Nanobody substitutions against a dinitrogenase iron-molybdenum cofactor biosynthesis domain-containing protein

The surface this nanobody covers combines a strand, its neighboring loops and charged helical faces. Every structure and binding outcome here is computed rather than measured.

Target sequence: MIINSTSFKSITVDGKEYPYDIWIFADGTVKERNRNHEFTLEEFETITKGGPEVLIIGTGQYGVVKISEEVFKAAKEKAIEIIYDKTPEAIKRFNEVQGKKMAAAIHTTC

Starting nanobody: QVKLEESGGGSVQTGGSLRLTCAASGRTISRYSVGWFRQAPGKEREFVSGISGSDGSTGYADSVKGRFTISRDNAKNTVDLQMNSLKPEDTAIYYCAAMWGYSEISNEVYYFYWGQGTQVTVSS

Computed backbone of the complex, before any changes:
């Protein structure tokens, strides 16, 4: 799976453009993510179904998504590494990670 | 995966200096925030110093400001803690830790990777 590009309000995955925020599940399923500037424990539990080793969080073009502290606590307990950055940088990390079961939550606007 | 190993610990007299090195393997840590934490016997682990992976900014606990200096060497894939003017209160096990991102560098909850620790003993 390759994340090809991102622009404001969109992201392209395996050649398909999604004009909204997305989740990528550990099994490769892509679903619409509700546009939200907070990444909560509830969202973490949803996106980490299937037991990924790495969760990529794209926090938007300007990094406005806030990740709550309890998400980091939960990730550590499950041995899930969170890698987060502004969305353009986060998709580069997604493509660079090799040999790991991965999930992603990507904010495509601010 | 990132594996962290601390070195440079040992015994020194009050007023002495030590240089700790956190060596990373498996992946470059140039984009990772790296922190040094310490735990004295019977105390909780506390933040000592950190360096951000996003902008290279540094932070220090008040108890070590002016005495300790953190630095990063991307070519060697290491982060060092230069400890000068050491005091008996600096006696502890020192841990290196790393995380991706730019969260609060002083909060250990954000650090995913941890070294085994190295002992620093400062005698009077």
């Amino acid at each position: 799976m390759i994340i090809n590009s991102t622009s404001f309000k969109s992201i392209t995955v395996d050649g398909k453009e999604y004009p909204y925020d997305i989740w990528i599940f550990a099994d490769g399923t892509v679903k619409e993510r509700n546009r939200n500037h907070e990444f909560t424990l509830e969202e973490f539990e949803t996106i980490t179904k299937g037991g990924p080793e790495v969760l990529i969080i794209g926090t938007g073009q300007y990094g406005v998504v806030k990740i709550s502290e309890e998400v980091f606590k939960a990730a550590k307990e499950k041995a899930i590494e969170i890698i987060y950055d502004k969305t353009p940088e986060a998709i580069k990390r997604f493509n660079e990670v090799q040999g790991k079961k991965m999930a992603a939550a990507i904010h495509t606007t601010c | 995966q990132v594996k962290l190993e601390e070195s440079g610990g040992g015994s020194v007299q009050t007023g002495g200096s030590l240089r700790l090195t956190c060596a990373a393997s498996g992946r470059t840590i140039s984009r990772y925030s790296v922190g040094w934490f310490r735990q004295a016997p019977g105390k909780e682990r506390e933040f000592v110093s950190g360096i951000s992976g996003s902008d290279g900014s540094t932070g220090y606990a008040d108890s070590v400001k002016g005495r300790f200096t953190i630095s990063r060497d991307n070519a060697k894939n290491t982060v060092d803690l230069q400890m000068n003017s050491l005091k008996p209160e600096d006696t502890a096990i020192y841990y290196c830790a790393a995380m991706w991102g730019y969260s609060e560098i002083s909060n250990e909850v954000y650090y995913f990777y941890w070294g085994q620790g190295t002992q620093v003993t400062v005698s009077s």

Numbering runs sequentially along each chain, not by an antibody scheme. The binder's CDR3 lies along the target's E81–D85 strand and reaches the helix carrying E69, F72 and K76, while CDR1 touches the strand too. Each candidate is made from, and compared with, the best design so far.

1. Q: Would V109E in CDR3 disrupt binding? A: Yes, predicted binding weakens. Valine packs against target E69 and K73 and hydrogen-bonds through its backbone to K76, whereas glutamate only grazes them. A compact nonpolar group probably suits the carbon stems of these charged residues better.

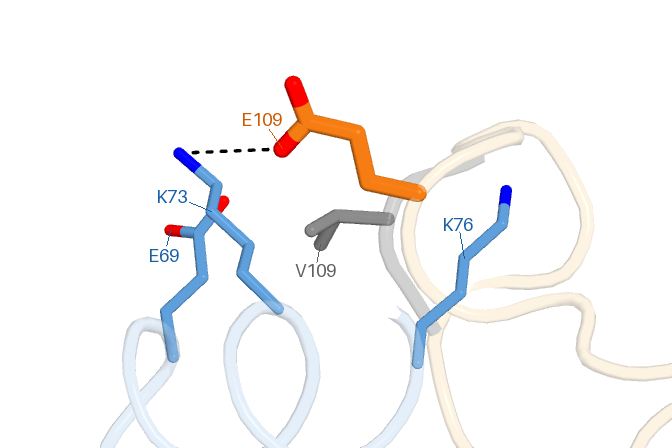
V109E beside target E69, K73 and K76, with the old side chain gray, the new one orange and target residues blue. Each close-up shows one of several predicted models, with close polar atoms joined by dashes; the description keeps to bonds found in a majority of the models.

2. Q: Does pairing Y32R in CDR1 with F112V in CDR3 improve binding, or is it a liability? A: It is a large predicted liability, leaving no reliable pose. Before, Y32 hydrogen-bonds to target E81 and F112 rests against target A79, I80 and E81. Losing either ring could be responsible.

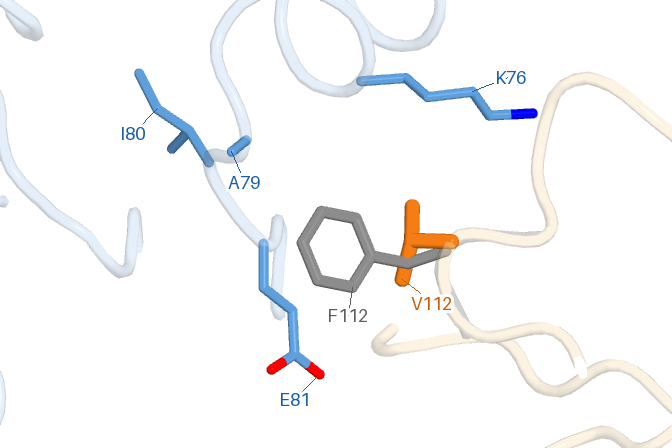
F112V, overlaid on the earlier pose, with target K76, A79, I80 and E81.

3. Q: Is Y113E in CDR3 beneficial, detrimental or neutral? A: Highly detrimental, by prediction, with no dependable placement. Tyrosine both packs against target E81 and hydrogen-bonds to it. Glutamate removes the ring and probably repels that acid.

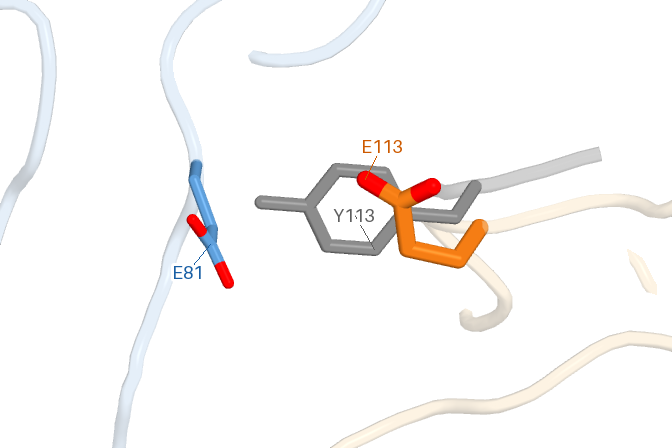
Y113E beside target E81.

4. Q: Would Y32W with F112D disrupt binding? A: Yes, severely, in the prediction; the pose becomes uncertain. Tryptophan lacks the tyrosine hydroxyl available to target E81, and aspartate brings negative charge to the A79–E81 patch. Either may hurt.

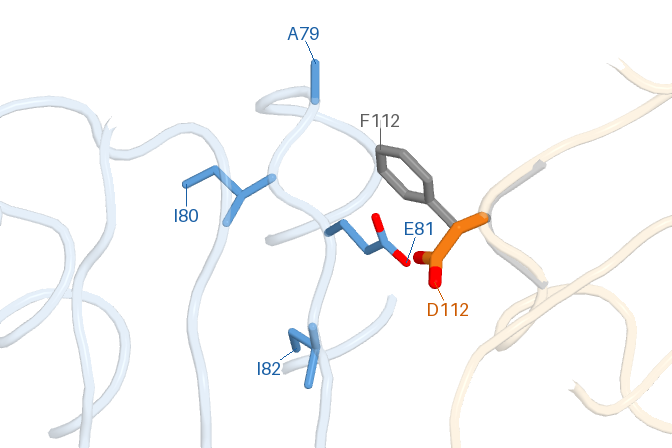
F112D, overlaid on the earlier pose, with target A79 through I82.

5. Q: Do V109Q, Y111D and Y113H in CDR3 help or hinder? A: They are predicted to hinder greatly, and no convincing complex forms. The original residues hold target E69, K73, K76 and E81, with Y111 bonding to K76 through its backbone. More polar replacements may loosen this whole stretch.

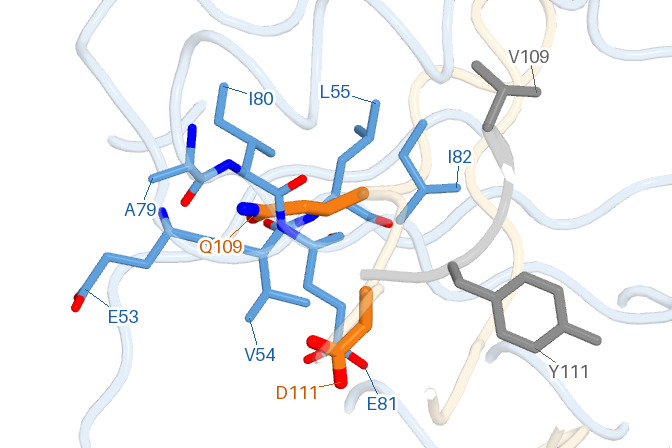
V109Q and Y111D, overlaid on the earlier pose, with target E53–L55 and A79–I82.

6. Q: Which label fits Y102F with F112N, both in CDR3: beneficial, detrimental or neutral? A: Strongly detrimental in the model, with no settled pose. Phenylalanine retains the ring that lies against target Y84 and D85, while asparagine removes the one against A79–E81. That makes F112N the likelier cause, though it is not tested alone.

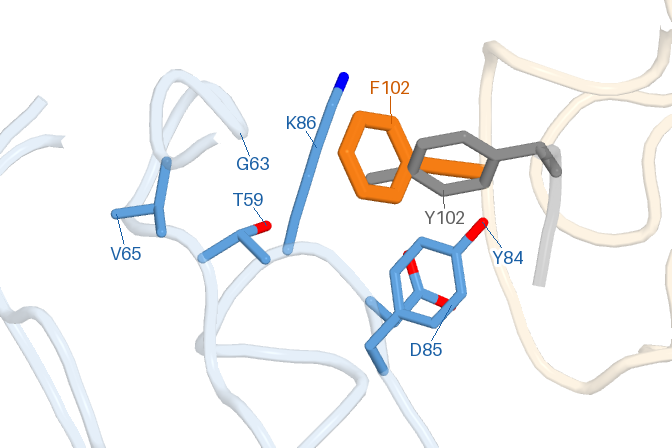
Y102F near target T59, Y84, D85 and K86.

7. Q: Would R31Y in CDR1, S54R in CDR2 and W100A in CDR3 disrupt binding? A: No, they enhance predicted binding and are carried forward. Position 31 trades salt bridges with target D85 and E89 for packing on R93. R54 gains contact with target K86 despite their like charges. A100 gives up tryptophan's packing on target Y84 and R93 but still touches I83 and bonds to Y84, backbone to backbone. Less bulk may let the loop settle, but the credit cannot be divided.

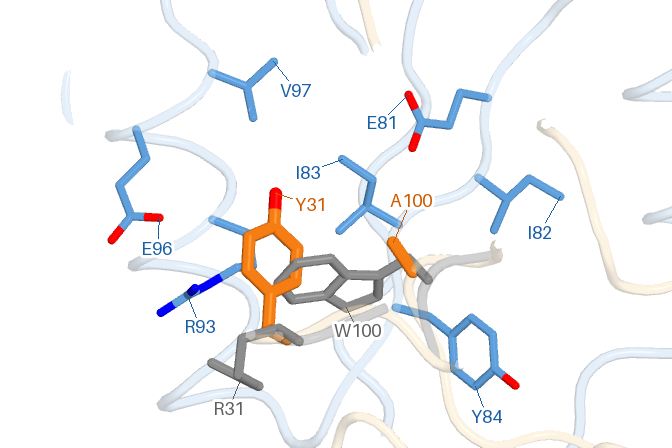
W100A and R31Y with target I83, Y84, R93 and their neighbors.

8. Q: Are S33D in CDR1 and N107R in CDR3 an improvement or a liability? A: A major computed liability. Arginine turns a glancing contact with target E69 into a salt bridge, while position 33 has no stable contact either way. Elsewhere, binder R27 loses its salt bridge and Y32 its hydrogen bond to target E81, and R54 leaves target K86. These losses may outweigh the gain.

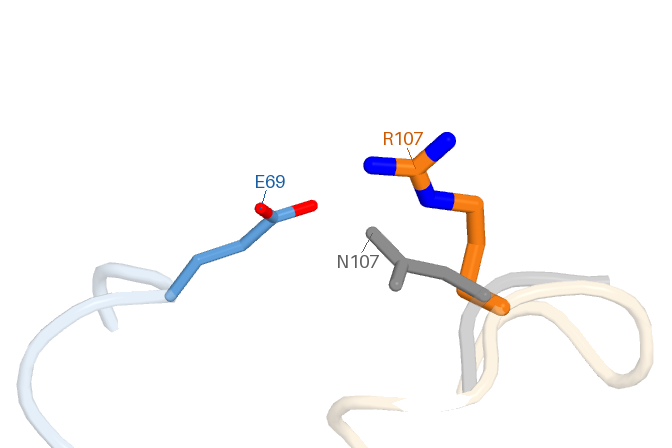
N107R beside target E69.

9. Q: Is T28S in CDR1 beneficial, detrimental or neutral? A: Very detrimental to predicted binding. Neither residue holds the target, yet binder R27 and Y32 release target E81, R27 approaches the like-charged R93, and R54 leaves target K86. Threonine's extra methyl may help shape CDR1.

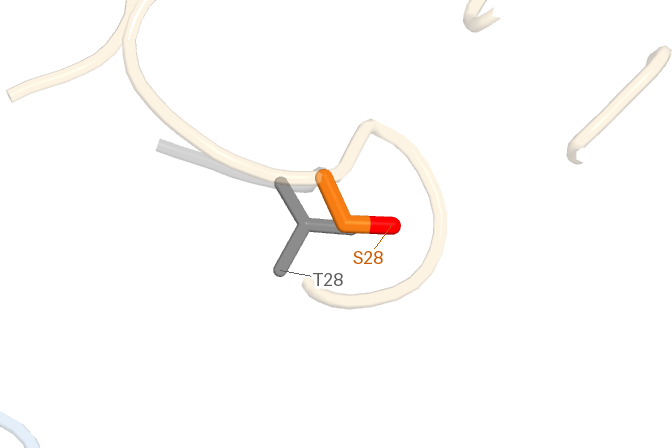
T28S, with no target residue near enough to draw.

10. Q: Would A100L with F112H disrupt binding? A: Yes, predicted binding falls sharply and the placement is unreliable. Leucine adds bulk where alanine meets target I83 and Y84; histidine offers A79–E81 a smaller, more polar ring. Their effects cannot be separated.

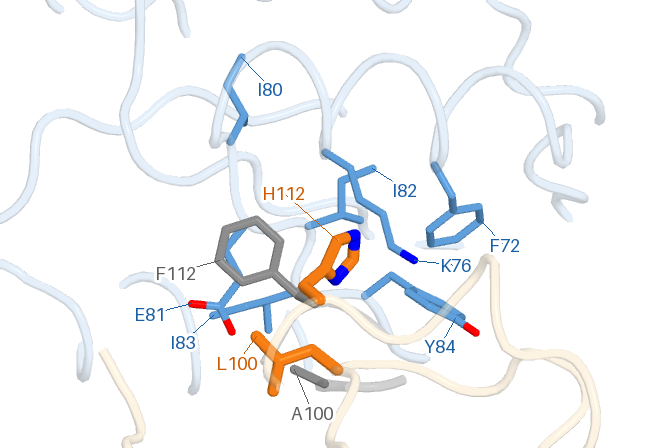
A100L and F112H, overlaid on the earlier pose, with target F72, K76 and I80–Y84.

11. Q: Do T28S and S30R in CDR1, together with N107R, help or hinder? A: They hinder predicted binding. R107 again pairs with target E69, and positions 28 and 30 make no lasting contact. However, binder R54 loses target K86, A100 its backbone bond to Y84, and Y102 a hydrogen bond to T59. The contacts do not explain why this costs less than T28S alone.

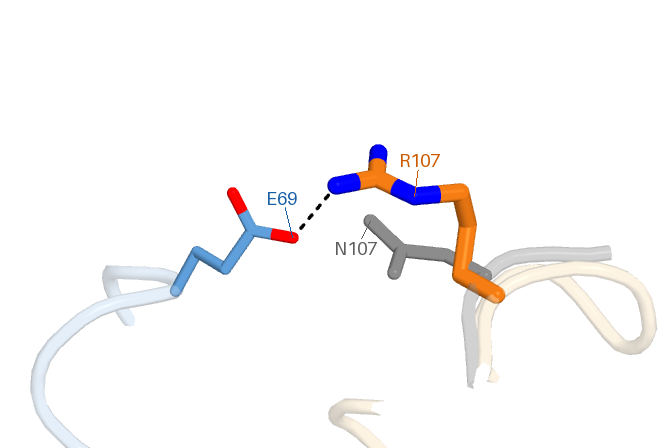
N107R with target E69.

12. Q: Which label fits Y31E: beneficial, detrimental or neutral? A: Strongly detrimental, as modelled. Packing on target R93 becomes a salt bridge, but the glutamate also sits near acidic E96. Binder R27 shifts toward target E96 and R93, both R27 and Y32 lose E81, and R54 loses K86. The new charge seems to pull CDR1 out of position.

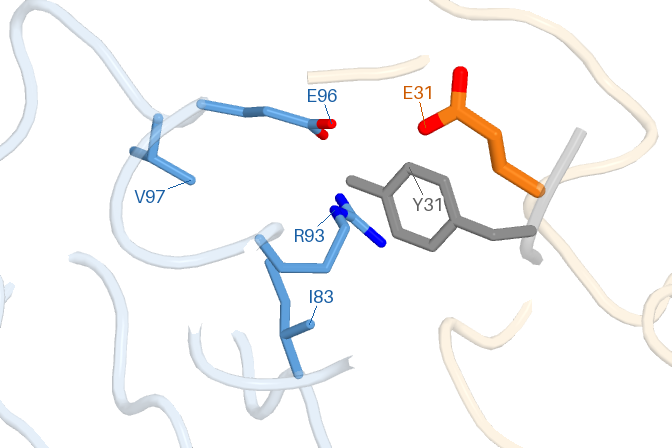
Y31E among target I83, R93, E96 and V97.

13. Q: Would Y31H, V109T and F112R disrupt binding? A: Yes, the predicted loss is large, with no trustworthy pose. The original residues pack against target R93, E69/K73 and A79–E81, respectively. Each replacement is more polar, which may spoil that packing.

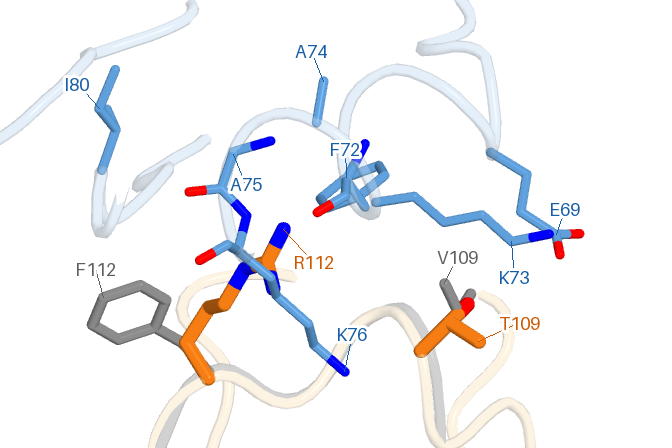
F112R and V109T, overlaid on the earlier pose, with target E69, F72–K76 and I80.

14. Q: Does R27T in CDR1 improve binding, or is it a liability? A: A predicted liability. Short, uncharged threonine cannot reproduce arginine's salt bridge with target E81, which probably explains the drop. Binder R54 also loses target K86.

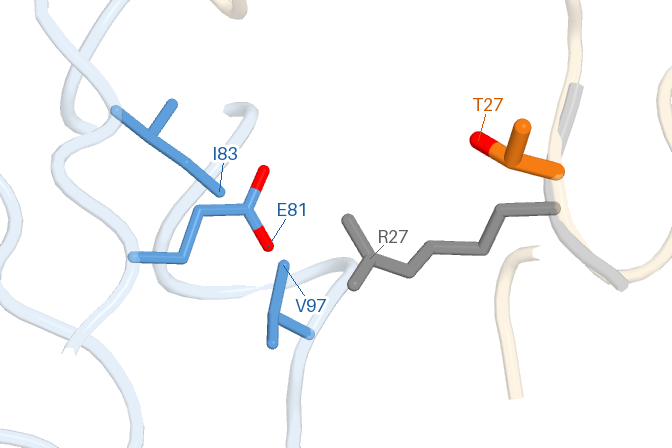
R27T near target E81, I83 and V97.

15. Q: Are M99Y and N107R in CDR3 beneficial, detrimental or neutral? A: Beneficial in the prediction, and both are kept. Tyrosine packs against target Y84, where methionine has no consistent contact, and R107 pairs with target E69. This time the bridge comes without losses elsewhere, although neither substitution is tested alone.

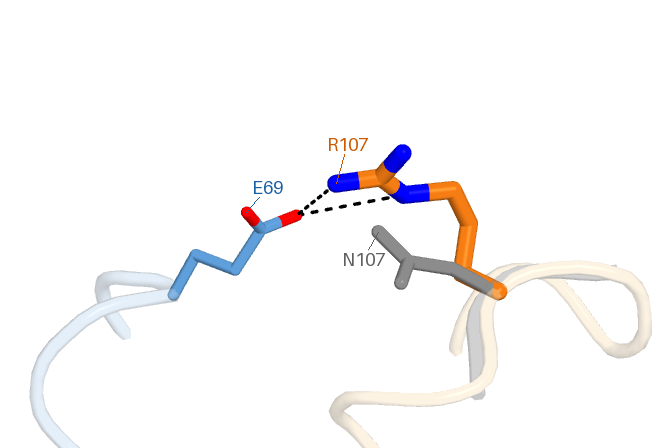
N107R next to target E69.

16. Q: Would R27K, A100D and Y102I disrupt binding? A: Yes, computed binding declines. D100 keeps alanine's contacts and adds a salt bridge to target R93; binder R54 pairs with target D85, and S103 packs on Y84. But K27 misses target E81, and I102, while still packing on Y84 and D85, loses the hydrogen bonds to T59 and Y84. The lost contacts apparently matter more.

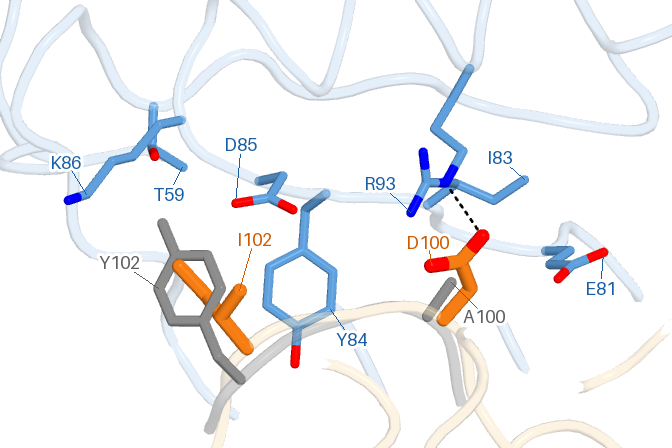
A100D and Y102I with target T59, I83–K86 and R93.

17. Q: With Y99 and R107 in place, does T28S help or hinder? A: It greatly hinders predicted binding. Position 28 still has no stable contact, yet binder R27 and Y32 again lose target E81, supporting an indirect role for threonine.

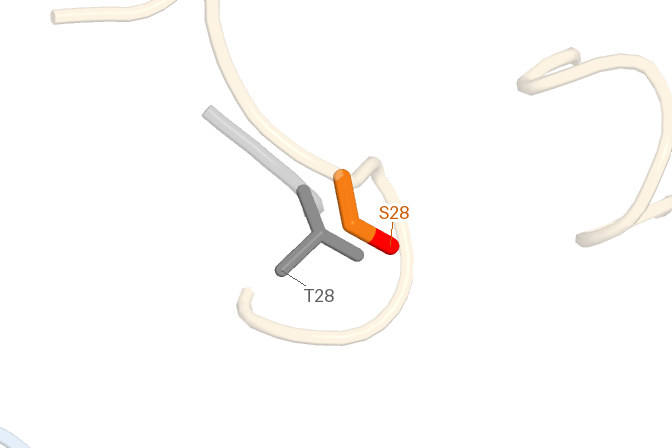
T28S, with no target residue within drawing range.

18. Q: Which label fits E104D in CDR3: beneficial, detrimental or neutral? A: Beneficial for predicted binding, so it is kept. The side chain shortens and stays acidic. Neither version holds the target, so the contacts do not explain the gain.

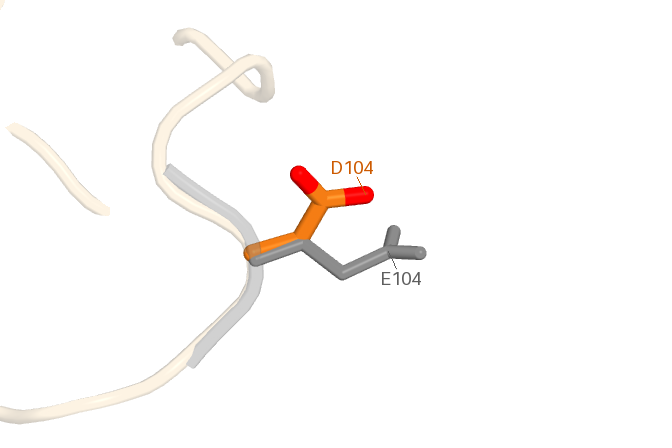
E104D, with no target residue close enough to show.

The best design overall carries R31Y, S54R, W100A, M99Y, N107R and E104D. Its predicted binding is far better than the start's, and its modelled interface is confident.

Final nanobody: QVKLEESGGGSVQTGGSLRLTCAASGRTISYYSVGWFRQAPGKEREFVSGISGRDGSTGYADSVKGRFTISRDNAKNTVDLQMNSLKPEDTAIYYCAAYAGYSDISREVYYFYWGQGTQVTVSS

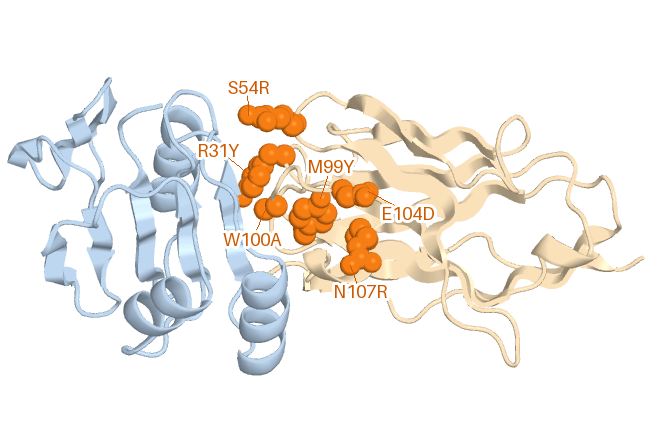
The whole final complex, with the target pale blue, the binder pale orange and the changed side chains as orange spheres.

The predictions favor surrounding target E81 with binder R27, Y32 and Y113: an arginine for the salt bridge and tyrosines for hydrogen bonds. They also favor T28, which seems to hold CDR1 in position. Keep the aromatic F112 against target K76 and A79–E81; every candidate replacing it fares far worse, though always alongside other substitutions.

Around target I83–D85, the favored arrangement is a small A100, aromatic Y99 and Y102, and hydrogen bonds from binder 100, 102 and 103 to target Y84. On the adjoining helix, it is R107 pairing with E69, nonpolar V109 against E69 and K73, Y110 against F72, and the backbones of binder 108 and 111 bonding to K76. Binder Y31 and R54 rest on target R93 and K86.

The predictions argue against glutamate at binder 31, 109 or 113, and against gaining a salt bridge at the expense of the hydrogen bonds and packing already in place.